Client: The target is a DUF982 domain-containing protein from Mesorhizobium: MKTKRPGIRNGVSHVEGAAEELMAWDTKGPKWTKAVQSCVDAFEGRASPQEVREAFEAAAKEANVYLSPE

The starting nanobody is: QVQLQESGGGLEQAGDSLRLSCAASGLTSNALIDGWFRQAPGKEREFVAYIVARSGYTYYTNSVKGRFTISRDNAKNTVYLQMNSLKPEDTAVYYCARLDRYRDSGSRYISSYWGQGTQVTVSS

Co-folded model of the target and the binder:
Amino acid sequence: MKTKRPGIRNGVSHVEGAAEELMAWDTKGPKWTKAVQSCVDAFEGRASPQEVREAFEAAAKEANVYLSPE
Amino acid sequence: QVQLQESGGGLEQAGDSLRLSCAASGLTSNALIDGWFRQAPGKEREFVAYIVARSGYTYYTNSVKGRFTISRDNAKNTVYLQMNSLKPEDTAVYYCARLDRYRDSGSRYISSYWGQGTQVTVSS
């Protein structure tokens, strides 16, 4: 296996794990949309795993605002 | 809009095989990722597998690796889940899901859709 998924609570270091989580989420705001696009781009060789991780973290922050508005 | 319809669920014995289908209909535009999730009684819905529509890349949860295969027929806009070596632990309602690029006047959006579910029951 080329990569290892470290777990959701500490962010996602792997494109496959990010896509898995994004599919499951009920919250679909603008950051979610960008994160999904970055996963697709990475599968097609147009984005790096780091770009996906950054977009996913922004989407996770967005999702937490919906679920835990602090 | 887009509707996803699962079919192929049923009652099987441990060790048997079963193939689920998920047909997409309506005003579909550009599938990005298709997947399968499942929910056993009293449990939260869990991820099973997905396939990236353009690249064909597949990804599976650990408990089904080597037993289940997801595939896509682009011409029929249909996604399959081939389930081999079934176990009682695979008993669940199986849902297909799709991330789809929808276009409207001057914009692009990604939408998500879910099917209604199909029951798979595996007896020992």

Consultant: Every structure and effect on binding here is computed, not measured.

Client: The first step is S55M+Y109R+S112D in the binder. S55 grazes target F43, Y109 has no stable contact, and S112 rests against target K28. How is affinity affected?

Consultant: Predicted affinity decreases sharply. M55 packs against target F43 and D112 forms a salt bridge with target K28, so the contacts don't explain the loss. The starting design remains the template, the best so far, on which the next step builds.

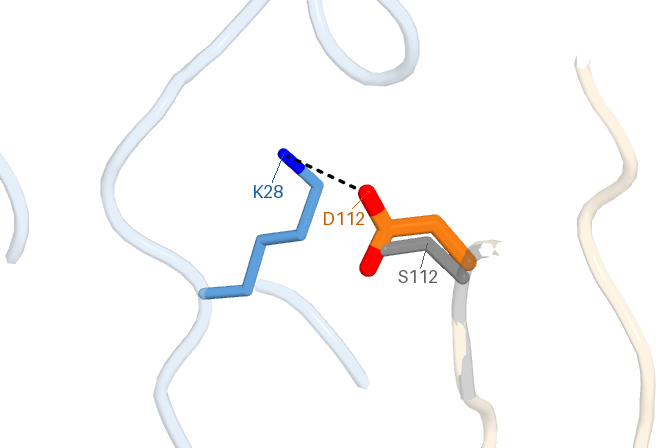
S112D beside target K28, with the old side chain gray, the new one orange and the target blue. The close-ups each come from a single predicted structure, whose polar contacts are dashed; some don't hold up in repeat predictions, and the text doesn't count them.

Client: In CDR2, V52 touches target F43; in CDR3, Y102 has no lasting contact. True or false: V52I+Y102S binds less tightly than the template.

Consultant: False; it is predicted to bind more tightly and becomes the template. I52 still meets target F43, and S102 stays free. The larger isoleucine may fit the ring better, but either replacement could be responsible.

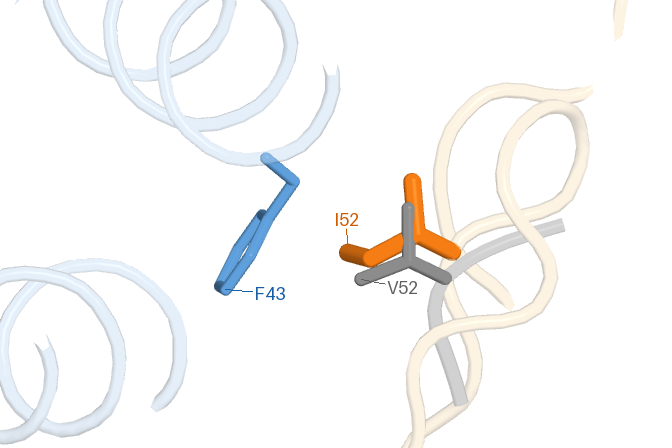
V52I beside target F43.

Client: Describe the change with S29D+R101S+S112D. S29 in CDR1 has no steady partner; in CDR3, R101 hydrogen-bonds to target Q37 and S112 touches target K28.

Consultant: Predicted affinity falls, so the template stays. D29 makes no contact and D112 pairs with target K28, but S101 loses the bond to target Q37, a plausible cost of the shorter side chain.

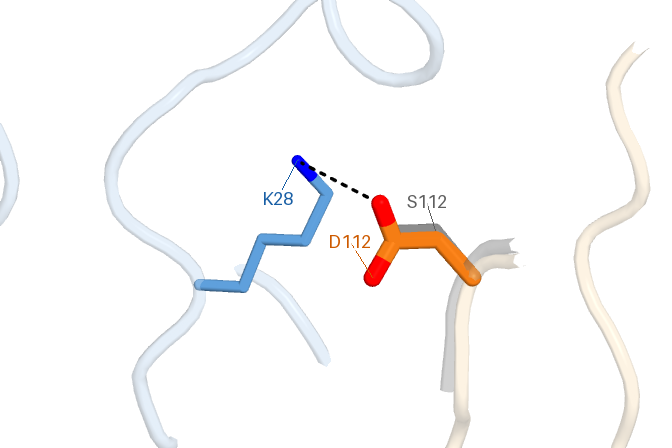
S112D beside target K28.

Client: Evaluate S55M+S112D. S55 brushes target F43 and E44, and S112 lies against target K28.

Consultant: Computed affinity decreases greatly, and no reliable binding arrangement emerges. Neither serine has a contact that accounts for so large a loss. The template is unchanged.

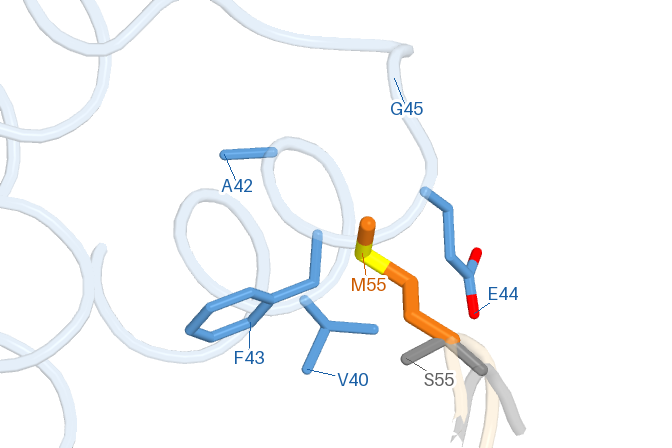
S55M laid onto the earlier design's pose, near target V40, F43 and E44.

Client: R54 in CDR2 forms a salt bridge with target E44 but sits near the positive target R46; S112 touches target K28. True or false: R54S+S112D weakens binding.

Consultant: False; predicted binding is roughly equal, and the template stays. S54 hydrogen-bonds to target E44, while D112 bridges to target K28. Relieved repulsion and the new charge pair may offset the lost one.

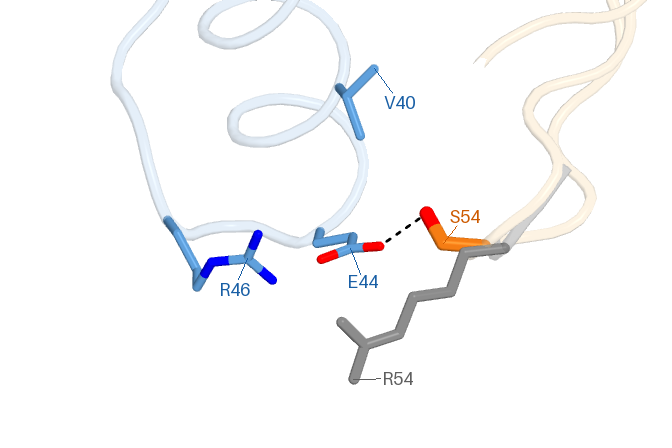
R54S near target V40, E44 and R46.

Client: What changes with I52F+Y57T+A97P? I52 and Y57 in CDR2 both contact target F43, Y57 also hydrogen-bonds to target E16, and A97 in CDR3 grazes target M23.

Consultant: Predicted affinity falls steeply, with no dependable pose, so none is kept. Phenylalanine may crowd target F43, threonine lacks tyrosine's reach, and proline may distort the base of CDR3.

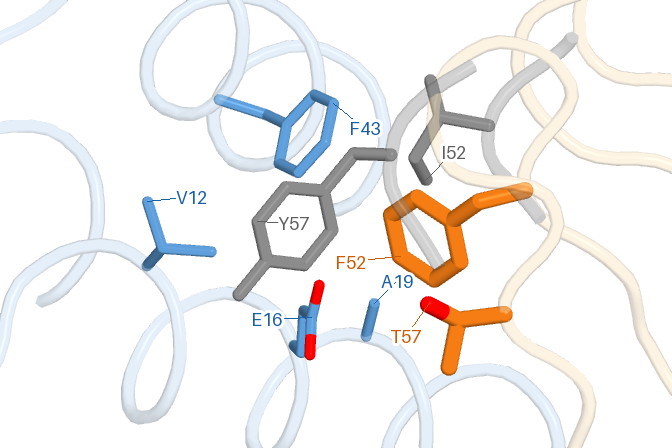
I52F+Y57T near target E16, A19 and F43.

Client: Evaluate I52V+S102D. I52 sits against target F43, and S102 has no regular partner.

Consultant: There is no discernible effect on predicted affinity, and the template stands. V52 keeps the contact and D102 makes none. Valine seems adequate here, so the earlier gain may owe something to removing binder Y102.

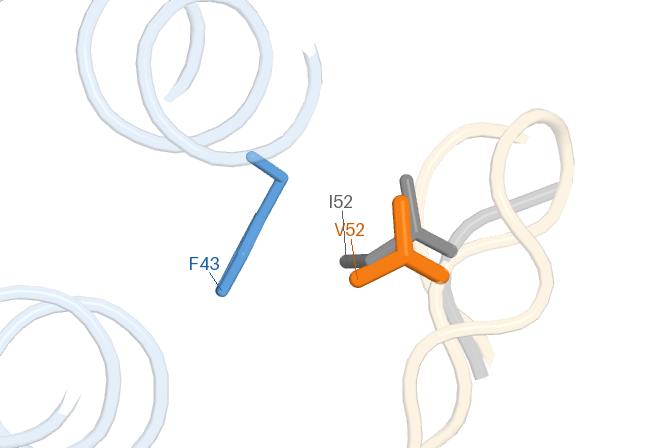
I52V beside target F43.

Client: I52 touches target F43, Y57 meets target E16 and F43, and I110 in CDR3 covers target W32, T33 and V36. True or false: I52P+Y57S+I110L binds less tightly.

Consultant: True, far less tightly in the prediction, and its placement is uncertain. Proline may bend CDR2, serine removes an aromatic ring, and leucine branches differently from isoleucine. Their effects can't be separated, and all are dropped.

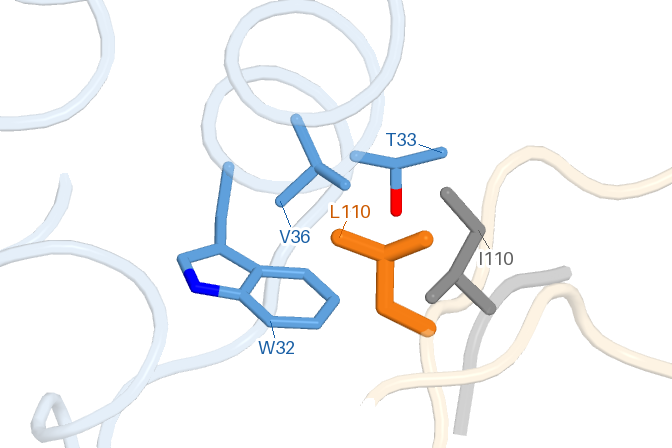
I110L laid onto the earlier design's pose, near target W32, T33 and V36.

Client: Describe the result of Y50I+S55G+A97P. Y50 in CDR2 hydrogen-bonds to the backbone of target E16 and contacts target A19, E20, M23 and F43. S55 skims target F43 and E44, and A97 skims target M23.

Consultant: Predicted affinity falls heavily, without a trustworthy complex, so the template stays. Isoleucine can supply neither tyrosine's hydroxyl nor its broad face, which probably matters, though glycine and proline may also disturb the backbone.

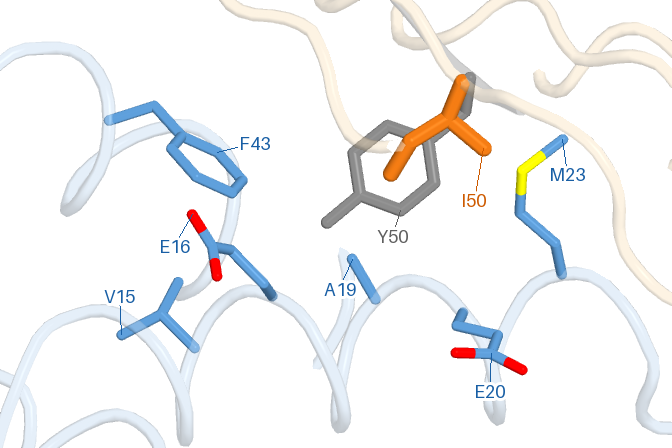
Y50I laid onto the earlier design's pose, near target E16, A19, E20, M23 and F43.

Client: Evaluate R54S+S55M+Y59H, all in CDR2. R54 pairs with target E44 near target R46, S55 brushes target F43 and E44, and Y59 touches target E16.

Consultant: Predicted affinity increases, making this the template. S54 hydrogen-bonds to target E44, M55 packs against target F43, and H59 keeps target E16 while hydrogen-bonding to target E20. That added bond, extra nonpolar packing and less repulsion could all contribute.

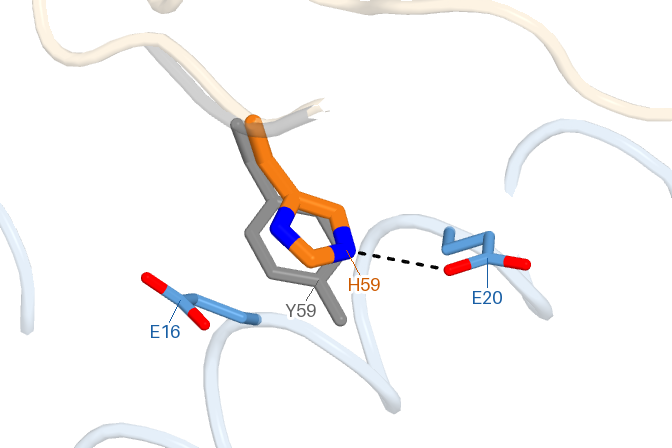
Y59H beside target E16 and E20.

Client: D34 in CDR1 and A97 only just reach target M23, and R108 in CDR3 grazes target T33. True or false: D34A+A97I+R108Y weakens binding.

Consultant: True; modelled binding is much weaker, with no settled pose, and the template holds. Such light contacts don't explain it, though these residues may support the binder's loops.

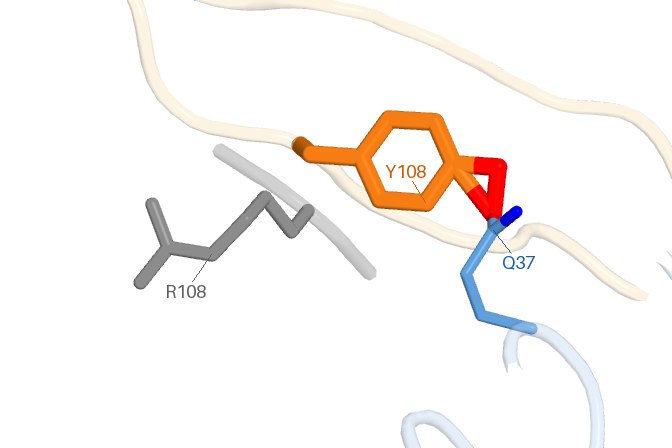
R108Y near target Q37.

Client: How does affinity change with Y57R+I110V? Y57 bonds to target E16 and leans on target F43; I110 covers target W32, T33 and V36.

Consultant: Predicted affinity falls sharply, so neither is kept. R57 retains target F43 but loses target E16, V110 keeps the same partners, and binder L32 takes over target V40 from binder I33. The missing hydrogen bond and valine's smaller surface are likely costs.

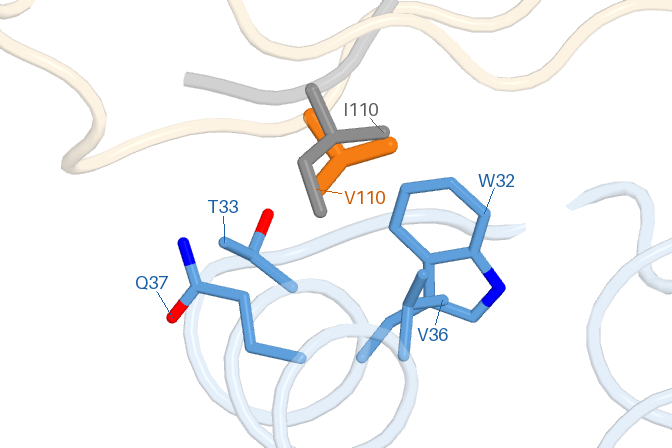
I110V near target W32, T33 and V36.

Client: Evaluate Y57R+S112D. Again Y57 meets target E16 and F43, while S112 touches target K28.

Consultant: Computed affinity decreases, leaving the template in place. R57 still touches target F43 and forms a salt bridge with target E16, as D112 does with target K28. Charge pairing apparently can't substitute for the fit of tyrosine's ring and hydroxyl.

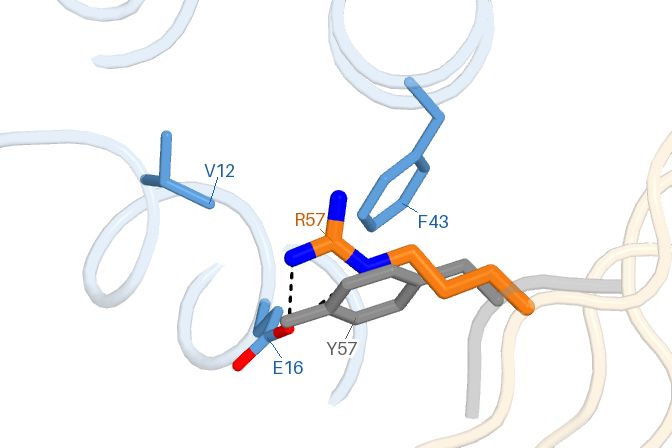
Y57R near target V12, E16 and F43.

Client: Y50 bonds to target E16's backbone and contacts target A19, E20 and M23. I110 covers target W32, T33 and V36, and S112 meets target K28. True or false: Y50R+I110W+S112Q binds less tightly.

Consultant: True, it is expected to bind far less tightly and can't be placed reliably. Arginine may bury a charge near target M23, and tryptophan may be too bulky. The template stays.

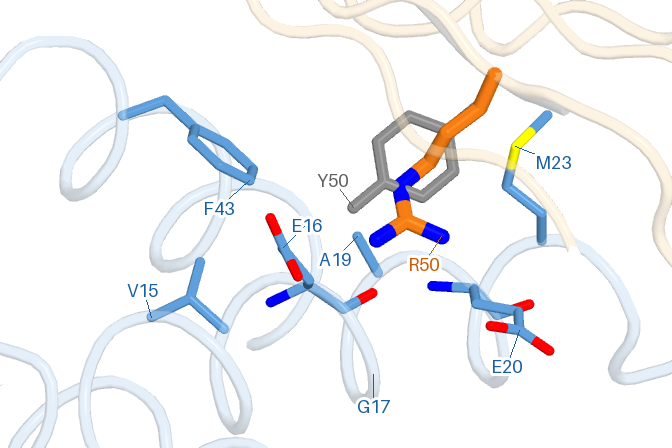
Y50R laid onto the earlier design's pose, near target E16, A19, E20 and M23.

Client: Describe the change with Y50N+L99G+I110L. Y50 and I110 have those same partners, and L99 in CDR3 nestles against target M23, W32 and V36.

Consultant: Predicted affinity plunges and the pose is unresolved, so these are discarded. Asparagine and glycine remove much nonpolar surface, probably leaving target M23 and its neighbours poorly covered.

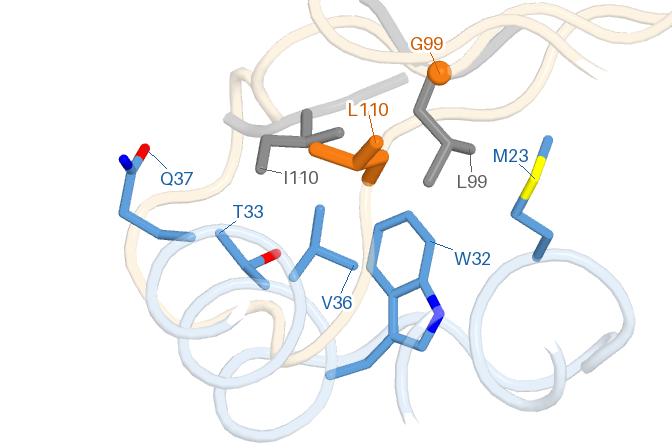
L99G+I110L laid onto the earlier design's pose, near target M23, W32, T33 and V36.

Client: Evaluate A31V+A97V+S112D. A31 in CDR1 has no stable contact, A97 grazes target M23, and S112 touches target K28.

Consultant: Predicted affinity increases, and this becomes the template. V31 stays free, V97 still grazes target M23, and D112 forms its salt bridge. Binder H59 now packs against target E20, and binder I110 gains a backbone hydrogen bond to target T33. Since D112 also appears in losing variants, the valines may help by adjusting the loops, though nothing isolates them.

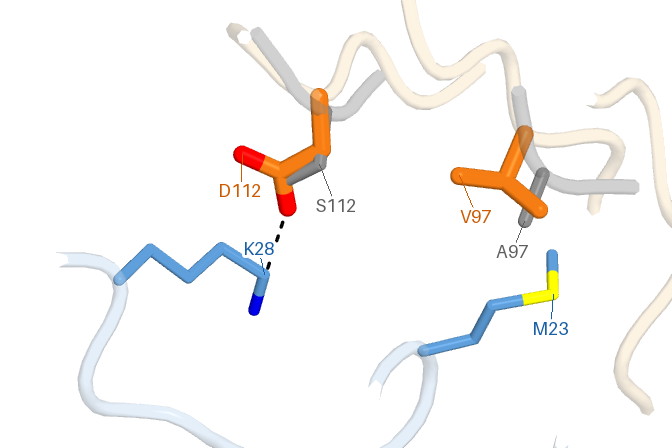
A97V+S112D near target M23 and K28.

Client: R101 bonds to target Q37, Y109 brushes target T33, and I110 holds target W32, T33 and V36. True or false: R101H+Y109S+I110F weakens binding.

Consultant: True; computed binding is far weaker, with no credible pose, and the template stands. Histidine may fall short of target Q37, and phenylalanine may not fit isoleucine's space.

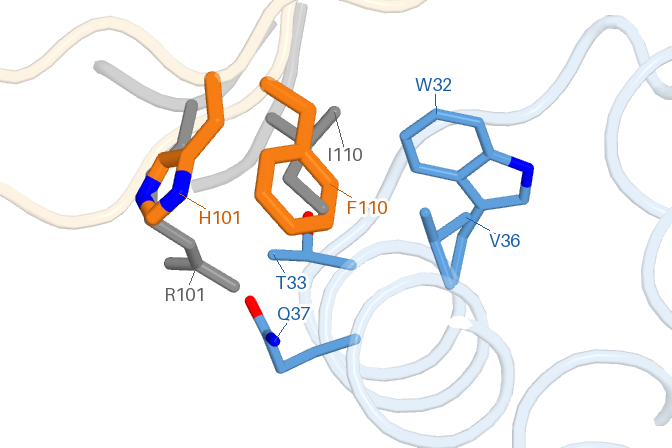
R101H+I110F near target W32, T33, V36 and Q37.

Client: What change follows S54K+I110S? S54 hydrogen-bonds to target E44, and I110 lies across target W32, T33 and V36.

Consultant: Predicted affinity falls greatly, with the binder's position uncertain, so neither is kept. S110 probably leaves a nonpolar patch uncovered, while K54 may restore repulsion with target R46.

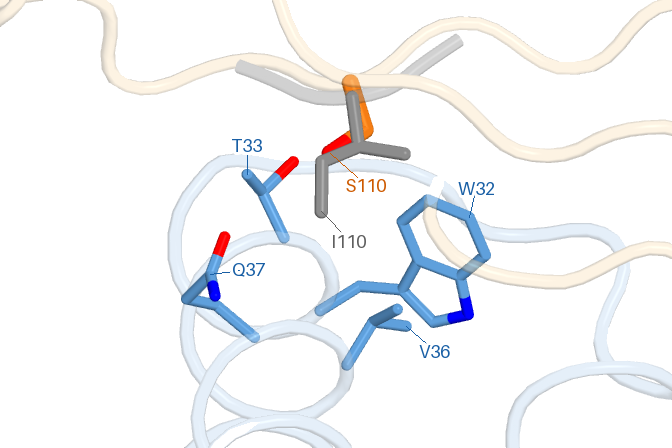
I110S near target W32, T33 and V36.

Client: Evaluate L32Y+M55F+L99V. L32 in CDR1 touches target V40, M55 meets target F43, and L99 contacts target M23, W32 and V36.

Consultant: Modelled affinity decreases steeply, without a convincing complex, and the template stays. The rigid rings may crowd the target helix, while valine may lack leucine's reach.

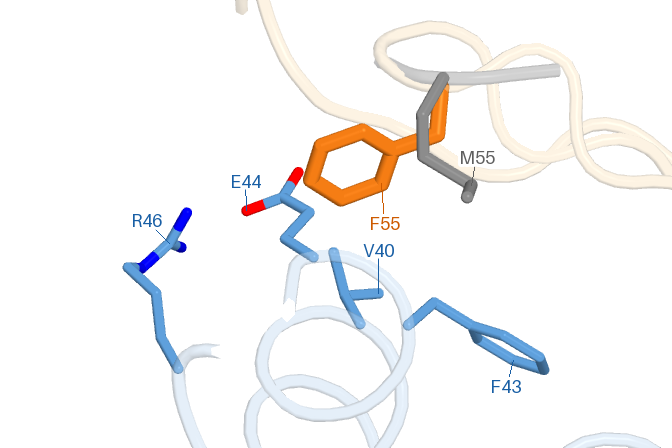
M55F laid onto the earlier design's pose, near target V40, F43 and E44.

Client: Which design is best overall?

Consultant: The one carrying A31V+V52I+R54S+S55M+Y59H+A97V+Y102S+S112D. It is predicted to bind far better than the start, with a confidently modelled interface: QVQLQESGGGLEQAGDSLRLSCAASGLTSNVLIDGWFRQAPGKEREFVAYIIASMGYTHYTNSVKGRFTISRDNAKNTVYLQMNSLKPEDTAVYYCVRLDRSRDSGSRYISDYWGQGTQVTVSS

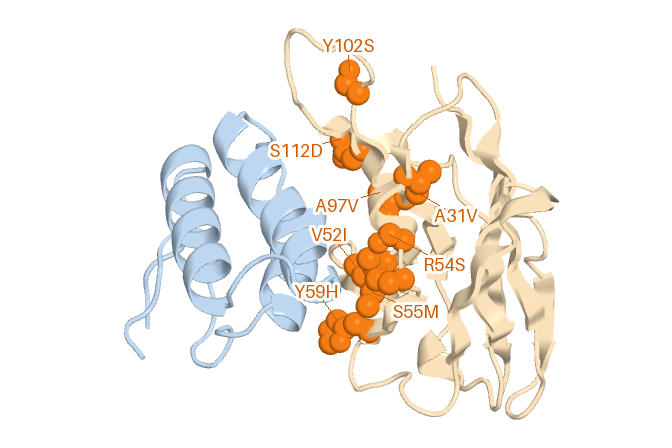
The final complex, with the target pale blue, the binder pale orange and side chains that differ from the start as orange spheres.

Client: What does this target want from a binder?

Consultant: The predictions favor close nonpolar packing on its helices. Binder L99 and I110 cover target W32 and V36, binder L32 and I33 cover target V40, and binder I52 and M55 meet target F43, with valine also plausible at 52. From the binder's framework, F37 meets target M23 and A24, and F47 meets target E20.

They also favor tyrosines at binder 50 and 57, which combine packing with hydrogen bonds to target E16. Around these sit polar partners: H59 for target E16 and E20, S54 for target E44, R101 for target Q37, and D112 for target K28.

They disfavor variants that replace binder Y50, Y57, L99, R101 or I110, or put proline at 52 or 97, although all that evidence comes from combined replacements. M55 and D112 appear in both gains and losses, so an added contact is no guarantee of better predicted binding.